# Minibinder design against a putative pterin-4-alpha-carbinolamine dehydratase

The target is a putative pterin-4-alpha-carbinolamine dehydratase from Roseobacteraceae.

Target sequence: MTELLSRAELNTFVTPLENTGWTRTHDGHALSKTFVFADFVSAFDWMTRVARISQEMNHHPEWTNVYKTVAVTLTTHDANGLTMKDITLAQDMDKAANA

Starting binder sequence: MEEIKVDGIRLIFELLSDDEEDKAKFEELVKKVKEWVKEGKDPVEVLIEMKKFFKELGFDPIKFTWSS

Predicted structure:
């Protein structure tokens, strides 16, 4: 069972993500970031690569694509907040966007 | 606005254009997504086919949401 991050874990894992453009939203229960790509096809290509990762870890984002942007919100519904799955997926999203 | 479920994922499509050519392309996209789901494609396979569709048609005035 995936557990809600402690206050110490949030400080350790969320602060680096804030440095790469993530923000805490929904009263701190979620992480959000909007990614901007060169064009629509590039944004969709990125989504395809992330979707495979998301499926393998059985953890899915809430995300919306409009033209070259993808707005992402990550949370763990069962925990009603952030877990390590959210952190890992956020890190993988950043890594895929920089590839 | 069209919603299609595949393997517990909601794929939500909204057309952002009033152009009749765009409306026709949007209807074709939704029809193909439904066909791909009936063929047994998983959500990632559907996205891959959508990418091919967009690349070939140059069609992009869509708001696309993936939600679980």
């Amino acid at each position: 069972m995936t557990e809600l991050l402690s206050r110490a874990e949030l400080n350790t894992f969320v602060t680096p993500l804030e440095n790469t453009g993530w923000t805490r939203t929904h009263d701190g229960h979620a992480l959000s970031k909007t990614f901007v790509f060169a064009d629509f096809v590039s944004a969709f290509d990125w989504m395809t690569r992330v979707a495979r990762i998301s499926q393998e870890m059985n953890h899915h984002p809430e995300w919306t694509n409009v033209y070259k942007t993808v707005a992402v919100t990550l949370t763990t519904h069962d925990a009603n907040g952030l877990t390590m799955k959210d952190i890992t997926l956020a890190q993988d999203m950043d890594k895929a966007a920089n590839a | 606005m069209e919603e299609i479920k595949v393997d517990g994922i909601r794929l939500i499509f909204e057309l952002l254009s009033d152009d009749e050519e765009d409306k026709a392309k949007f209807e074709e996209l939704v029809k193909k997504v439904k066909e791909w789901v009936k063929e047994g494609k998983d959500p990632v396979e559907v996205l891959i086919e959508m990418k091919k569709f967009f690349k070939e048609l140059g069609f992009d005035p869509i708001k696309f949401t993936w939600s679980s």

All structures and outcomes here are model predictions, and none has been checked by experiment.

## Trial 1: binder positions 63 and 65

With histidine in place of Lys63 and asparagine in place of Thr65, the binder ranks far worse than the starting design, which remains the incumbent. Both positions lie in its third strand. Lys63 rests against target Thr64 and Val66, and Thr65 hydrogen-bonds to target Thr64. The histidine finds no stable partner and the asparagine only grazes target Asn65 and Val66, suggesting a looser hold on the target's strand.

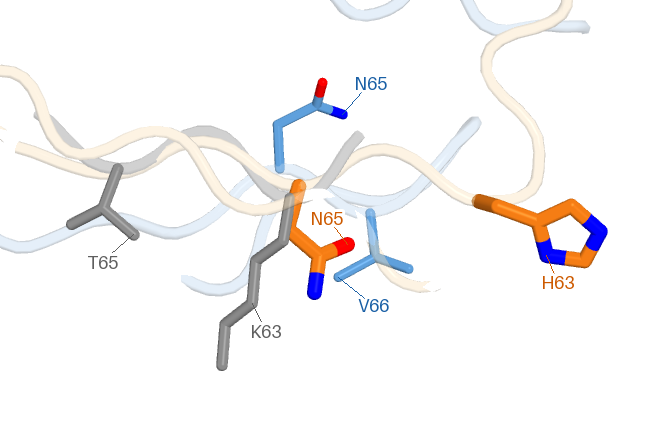
His63 and Asn65 near target Asn65 and Val66, with the old binder overlaid on the new pose; old side chains are gray, new ones orange and target residues blue. Throughout, dashed lines are the polar contacts of just the one model drawn; the description keeps to bonds found in a majority of the models.

## Trial 2: binder positions 16, 59 and 68

Valine in place of Leu16, tryptophan in place of Phe59 and alanine in place of Ser68 leave predicted affinity much lower. Among these loop residues, the shorter Val16 loses leucine's contact with target Tyr67, while Trp59, like the phenylalanine, hardly reaches target Phe40. Ala68 does settle against target His60, but no single mutation can be blamed for the net loss.

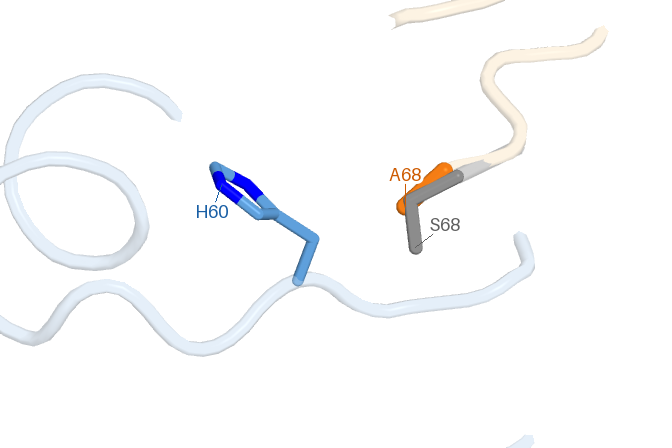
Alanine in place of Ser68, beside target His60.

## Trial 3: binder positions 61, 62 and 68

The binder comes out far behind in the prediction with methionine in place of Pro61, serine in place of Ile62 and alanine in place of Ser68. The original residues only skim the target. Now Met61 meets target Phe40 and Ala68 forms a backbone hydrogen bond with target Trp63, but the binder shifts. Its Ile48 leaves target Thr48 and its Asp60 leaves target Phe40 and Tyr67, losses that may outweigh the gains.

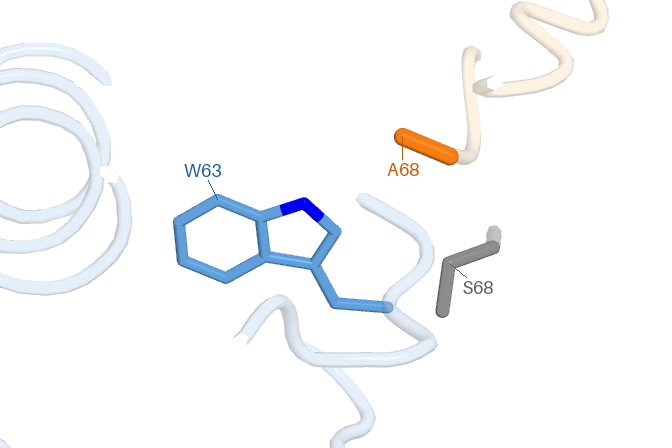
Alanine in place of Ser68 near target Trp63, with the old binder overlaid on the new pose.

## Trial 4: binder positions 44 and 67

Isoleucine in place of Val44, with lysine in place of Ser67, ranks worse. Ile44, in the second helix, keeps valine's contacts with target Ala51, Arg52 and Gln55. Lys67, in the third strand, trades a hydrogen bond to target Glu62 for a salt bridge. These contacts do not explain the decline.

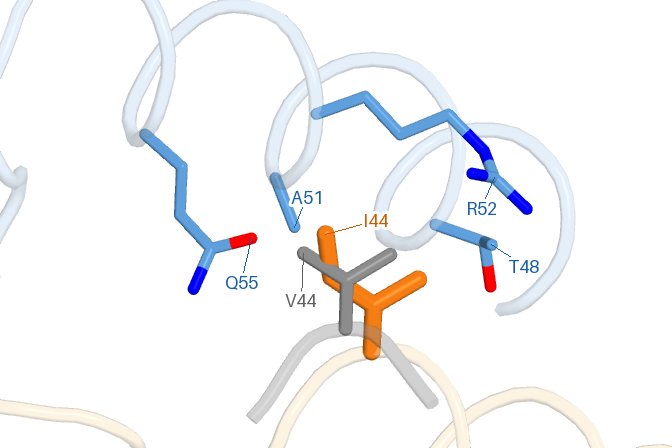
Isoleucine in place of Val44, with target Thr48, Ala51, Arg52 and Gln55.

## Trial 5: binder positions 54 and 66

Predicted affinity is much lower with valine in place of Phe54 and histidine in place of Trp66. In the incumbent, helical Phe54 lies against target Phe40 and Phe44, and Trp66 against target Ala51 and Trp63. Shrinking both plausibly removes too much hydrophobic surface, although the model cannot place this variant reliably.

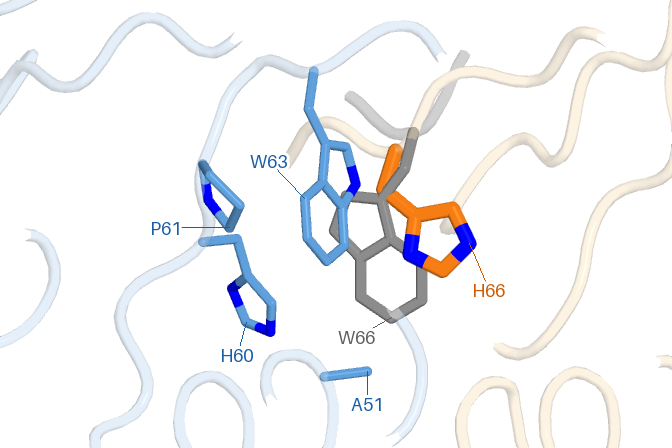
Histidine in place of Trp66, with target Ala51, His60, Pro61 and Trp63.

## Trial 6: binder positions 44 and 63

Glutamine in place of Val44 and asparagine in place of Lys63 put the binder far behind in the prediction. Its position is too uncertain to read new contacts. The polar amides may be poor substitutes for valine against the target's helix and for lysine's long carbon chain against target Thr64 and Val66.

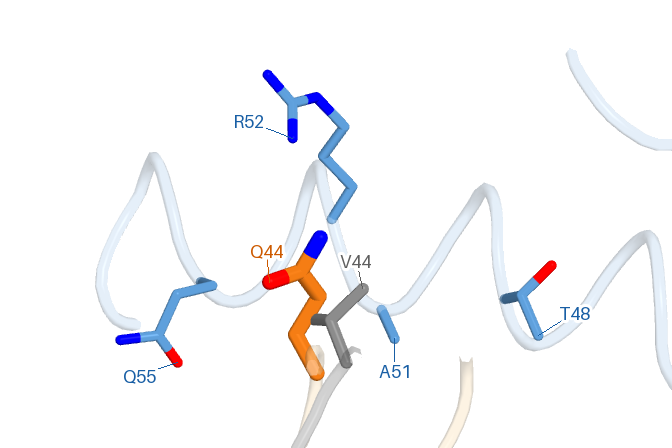
Glutamine in place of Val44, with target Thr48, Ala51, Arg52 and Gln55.

## Trial 7: binder positions 62 and 66

A variant with valine in place of Ile62 and glutamine in place of Trp66 ranks much worse. Position 62 stays marginal. Gln66 keeps the backbone hydrogen bond and packing with target Trp63 but loses target Ala51, and binder Ser67 no longer hydrogen-bonds to target Glu62. Either mutation could be responsible.

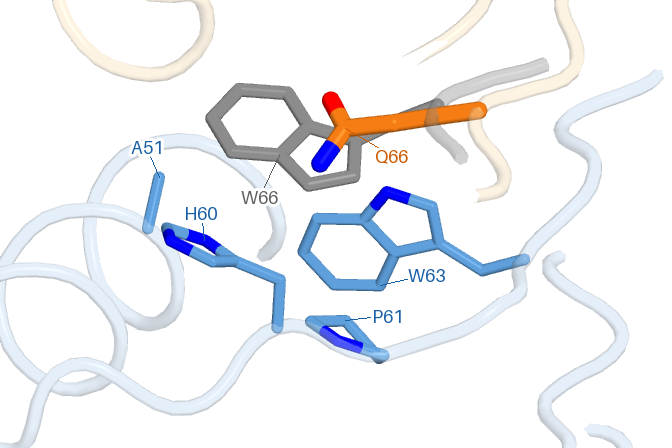
Glutamine in place of Trp66, with target Ala51, His60, Pro61 and Trp63.

## Trial 8: binder positions 9, 47 and 48

With phenylalanine in place of Ile9, asparagine in place of Leu47 and methionine in place of Ile48, predicted affinity is far lower. The original residues touch target His60, Phe44 and Thr48, respectively, and the variant has no dependable binding geometry. Asn47 is one suspect, since asparagine favors neither a helix nor a greasy aromatic neighbor.

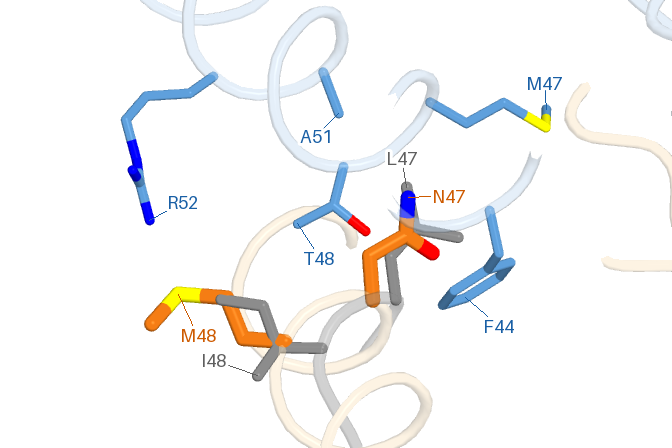
Asn47 and Met48 replacing leucine and isoleucine, with target Phe44, Met47, Thr48, Ala51 and Arg52.

## Trial 9: binder positions 51 and 66

Leucine in place of Lys51 and glutamine in place of Trp66 come out ahead in the prediction, and this design becomes the incumbent. Leu51, in the second helix, gives up lysine's salt bridge to target Asp45 but still lies against target Phe44 and Asp45 and adds Thr48. A nonpolar side chain may suit that patch better than a charge. Gln66 makes the same contacts as in trial 7, so it is tolerable in this company, though neither mutation is tested alone.

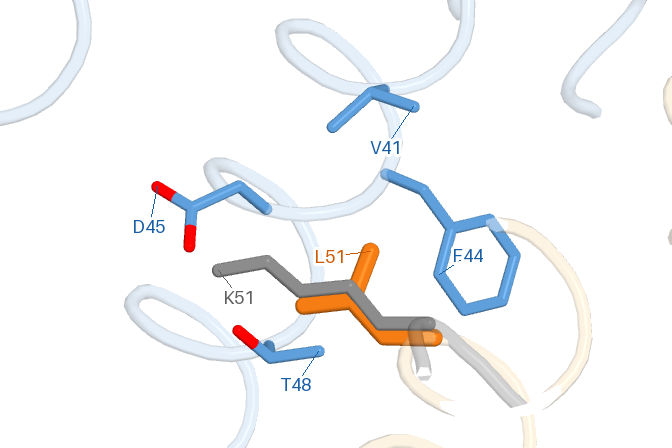
Leucine in place of Lys51, with target Val41, Phe44, Asp45 and Thr48.

## Trial 10: binder positions 62, 64 and 67

Leucine in place of Ile62, arginine in place of Phe64 and alanine in place of Ser67 rank far below the incumbent. Phe64 sits on target Phe44 and Met47 and pairs its backbone with target Asn65. Arg64 keeps none of this, probably because a charge fits that hydrophobic site poorly. Leu62 gains target Tyr67, but Ala67 loses target Glu62 and the whole binder moves.

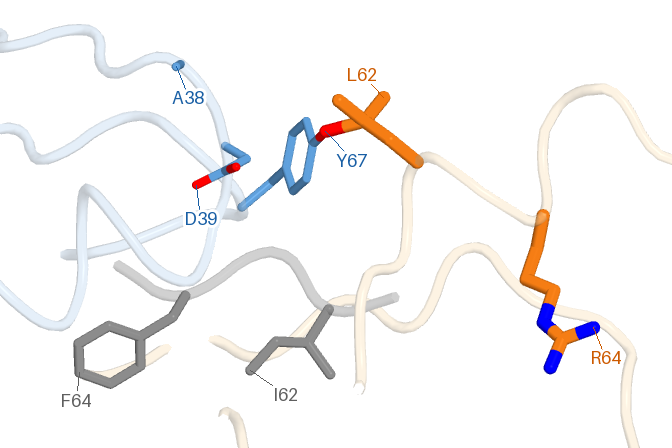
Arg64 and Leu62 near target Ala38, Asp39 and Tyr67, with the old binder overlaid on the new pose.

## Trial 11: binder positions 51, 54 and 63

Predicted affinity is much lower with tyrosine in place of Leu51, histidine in place of Phe54 and valine in place of Lys63. No trustworthy complex emerges. Leu51 and Phe54 both cover target Phe44, where more polar rings may fit badly, but removing Lys63 from the target's strand could matter too.

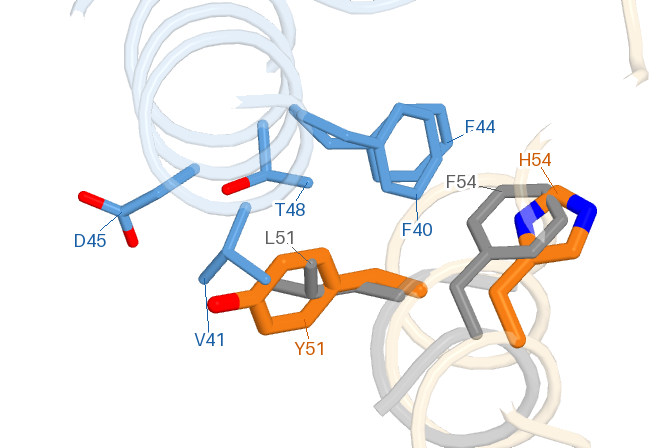
Tyr51 and His54 replacing leucine and phenylalanine, with target Phe40, Val41, Phe44, Asp45 and Thr48.

## Trial 12: binder positions 16 and 51

The binder ranks far worse with histidine in place of Leu16 and isoleucine in place of Leu51. Its placement is uncertain, so the fate of the leucines' contacts, including Leu16's with target Tyr67, is unknown. Isoleucine is as hydrophobic as leucine but branches nearer the backbone, which may suit helix position 51 less well.

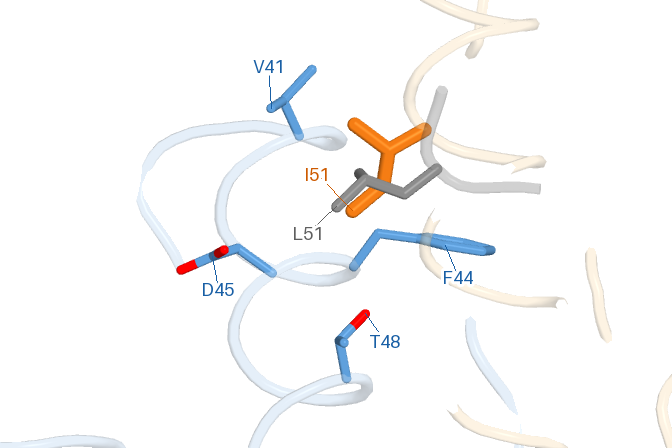
Isoleucine in place of Leu51, with target Val41, Phe44, Asp45 and Thr48.

## Trial 13: binder positions 42 and 60

With glutamate in place of both Asp42 and Asp60, predicted affinity is higher, and the pair joins the incumbent. Each loop residue gains a methylene and keeps its charge and partners: Glu42 hydrogen-bonds to target Gln55, and Glu60 lies against target Phe40 and Tyr67. Binder Leu16 loses target Tyr67. Extra reach may help, but the contacts offer no clear explanation.

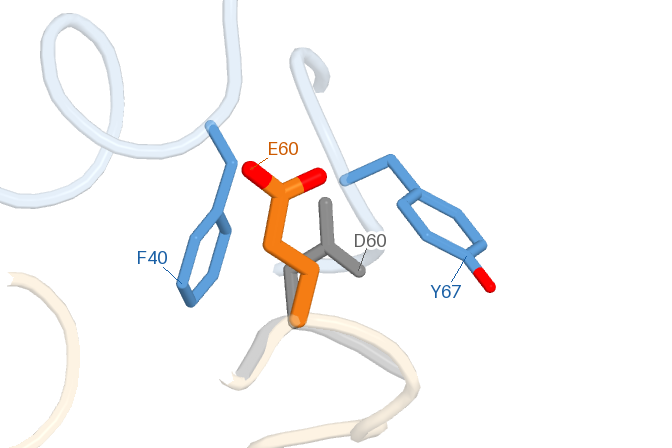
Glutamate in place of Asp60, with target Phe40 and Tyr67.

## Trial 14: binder positions 44 and 51

Isoleucine in place of Val44 and threonine in place of Leu51 fall far behind in the prediction. Ile44 loses target Gln55. Thr51 keeps target Phe44 and hydrogen-bonds to target Thr48, but no longer touches target Asp45, which now forms a salt bridge with binder Lys55. The new polar interactions seem a poor exchange for the lost packing.

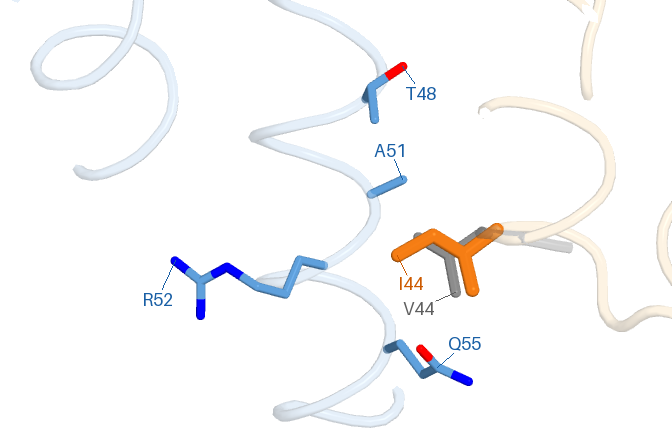
Isoleucine in place of Val44, with target Thr48, Ala51, Arg52 and Gln55.

## Trial 15: binder positions 42 and 60

Glutamine in place of Glu42, together with lysine in place of Glu60, ranks worse. Gln42 drops the hydrogen bond to target Gln55, and Lys60 holds neither target Phe40 nor Tyr67. Aspartate and glutamate both make these contacts, which suggests that an acidic group helps at one or both positions.

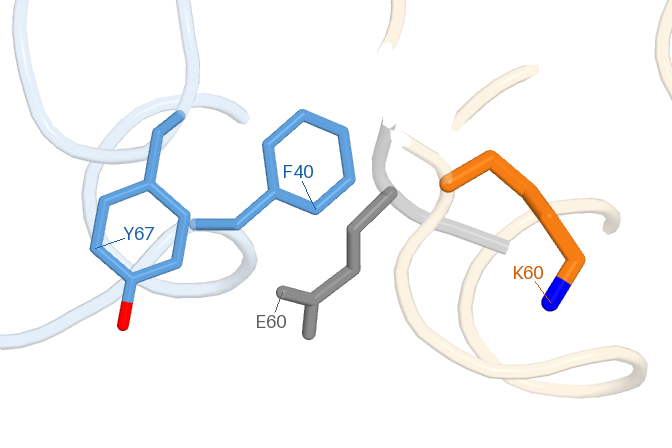
Lysine in place of Glu60, with target Phe40 and Tyr67.

## Trial 16: binder positions 15, 48 and 61

Proline in place of Leu15, glutamate in place of Ile48 and alanine in place of Pro61 rank better and are carried forward. Glu48, in the second helix, keeps isoleucine's contact with target Thr48 and adds a salt bridge to target Arg52. Positions 15 and 61 have little or no target contact before or after. Binder Leu16 regains target Tyr67, while Glu42 loses its bond to target Gln55. The charge pairing is an appealing explanation, but it is not isolated.

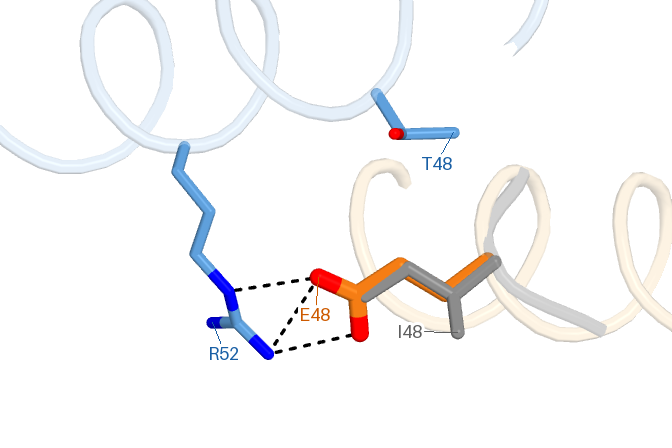
Glutamate in place of Ile48, with target Thr48 and Arg52.

## Trial 17: binder positions 9, 44 and 66

With tyrosine in place of Ile9, glutamine in place of Val44 and tyrosine in place of Gln66, predicted affinity is lower. Tyr9 still touches target His60. Tyr66 keeps its backbone pairing with target Trp63, gives up a second hydrogen bond there, and gains one to His60. Gln44 loses target Arg52, a possible cost, though the other mutations obscure its share.

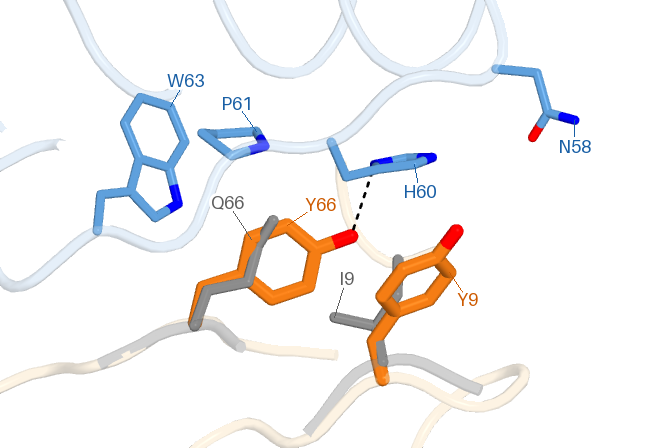
Tyr66 and Tyr9 replacing glutamine and isoleucine, with target Asn58, His60, Pro61 and Trp63.

## Trial 18: binder positions 9 and 11

Leucine in place of Ile9 and phenylalanine in place of Leu11 leave the ranking essentially unchanged, so the incumbent stays. In the second strand, Leu9 touches target His60 as isoleucine does, and position 11 still has no lasting target contact. A new hydrogen bond from binder Gln66 to the backbone of target Pro61 brings no evident benefit.

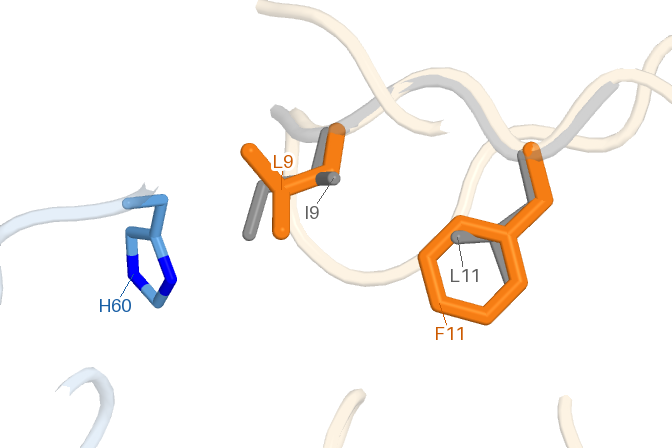
Leu9 and Phe11 replacing isoleucine and leucine, with target His60.

## Final design

The best design is that of trial 16, which ranks far better than the start and has a confidently predicted interface. It carries Pro15, Glu42, Glu48, Leu51, Glu60, Ala61 and Gln66.

Final binder sequence: MEEIKVDGIRLIFEPLSDDEEDKAKFEELVKKVKEWVKEGKEPVEVLEEMLKFFKELGFEAIKFTQSS

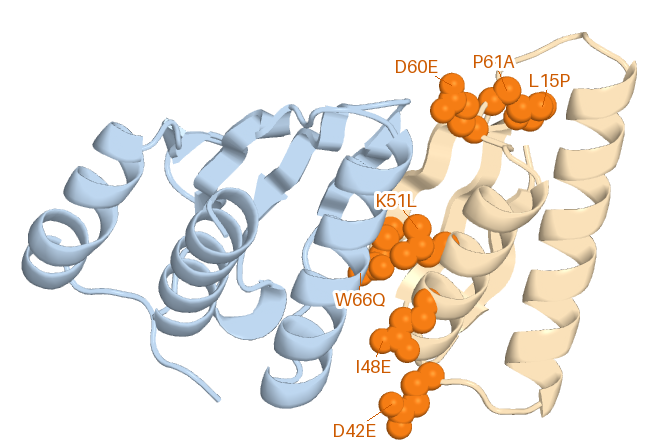
The final complex, with the target pale blue, the binder pale orange and side chains that differ from the start as orange spheres.

## What the target wants from a binder

The predictions favor hydrophobic cover for target Phe44 and its neighbors Phe40 and Met47, supplied by binder Leu47, Met50, Leu51, Phe54 and Phe64. Around that core, they favor a compact valine at binder position 44 and glutamates at 48, facing target Arg52, and at 60, beside target Phe40 and Tyr67.

Binder residues 63 to 66 run along the target's strand, with backbone hydrogen bonds from Phe64 to target Asn65 and from Gln66 to target Trp63. The best designs keep lysine at 63 and threonine at 65, while 66 can do without a large aromatic ring.

The predictions argue against polar or charged replacements at binder positions 47, 54 and 64, isoleucine, threonine or tyrosine at 51, enlarging Val44, and lysine at 60. An added salt bridge is no guarantee of higher predicted affinity. Because every trial combines mutations, these preferences for individual positions remain inferences.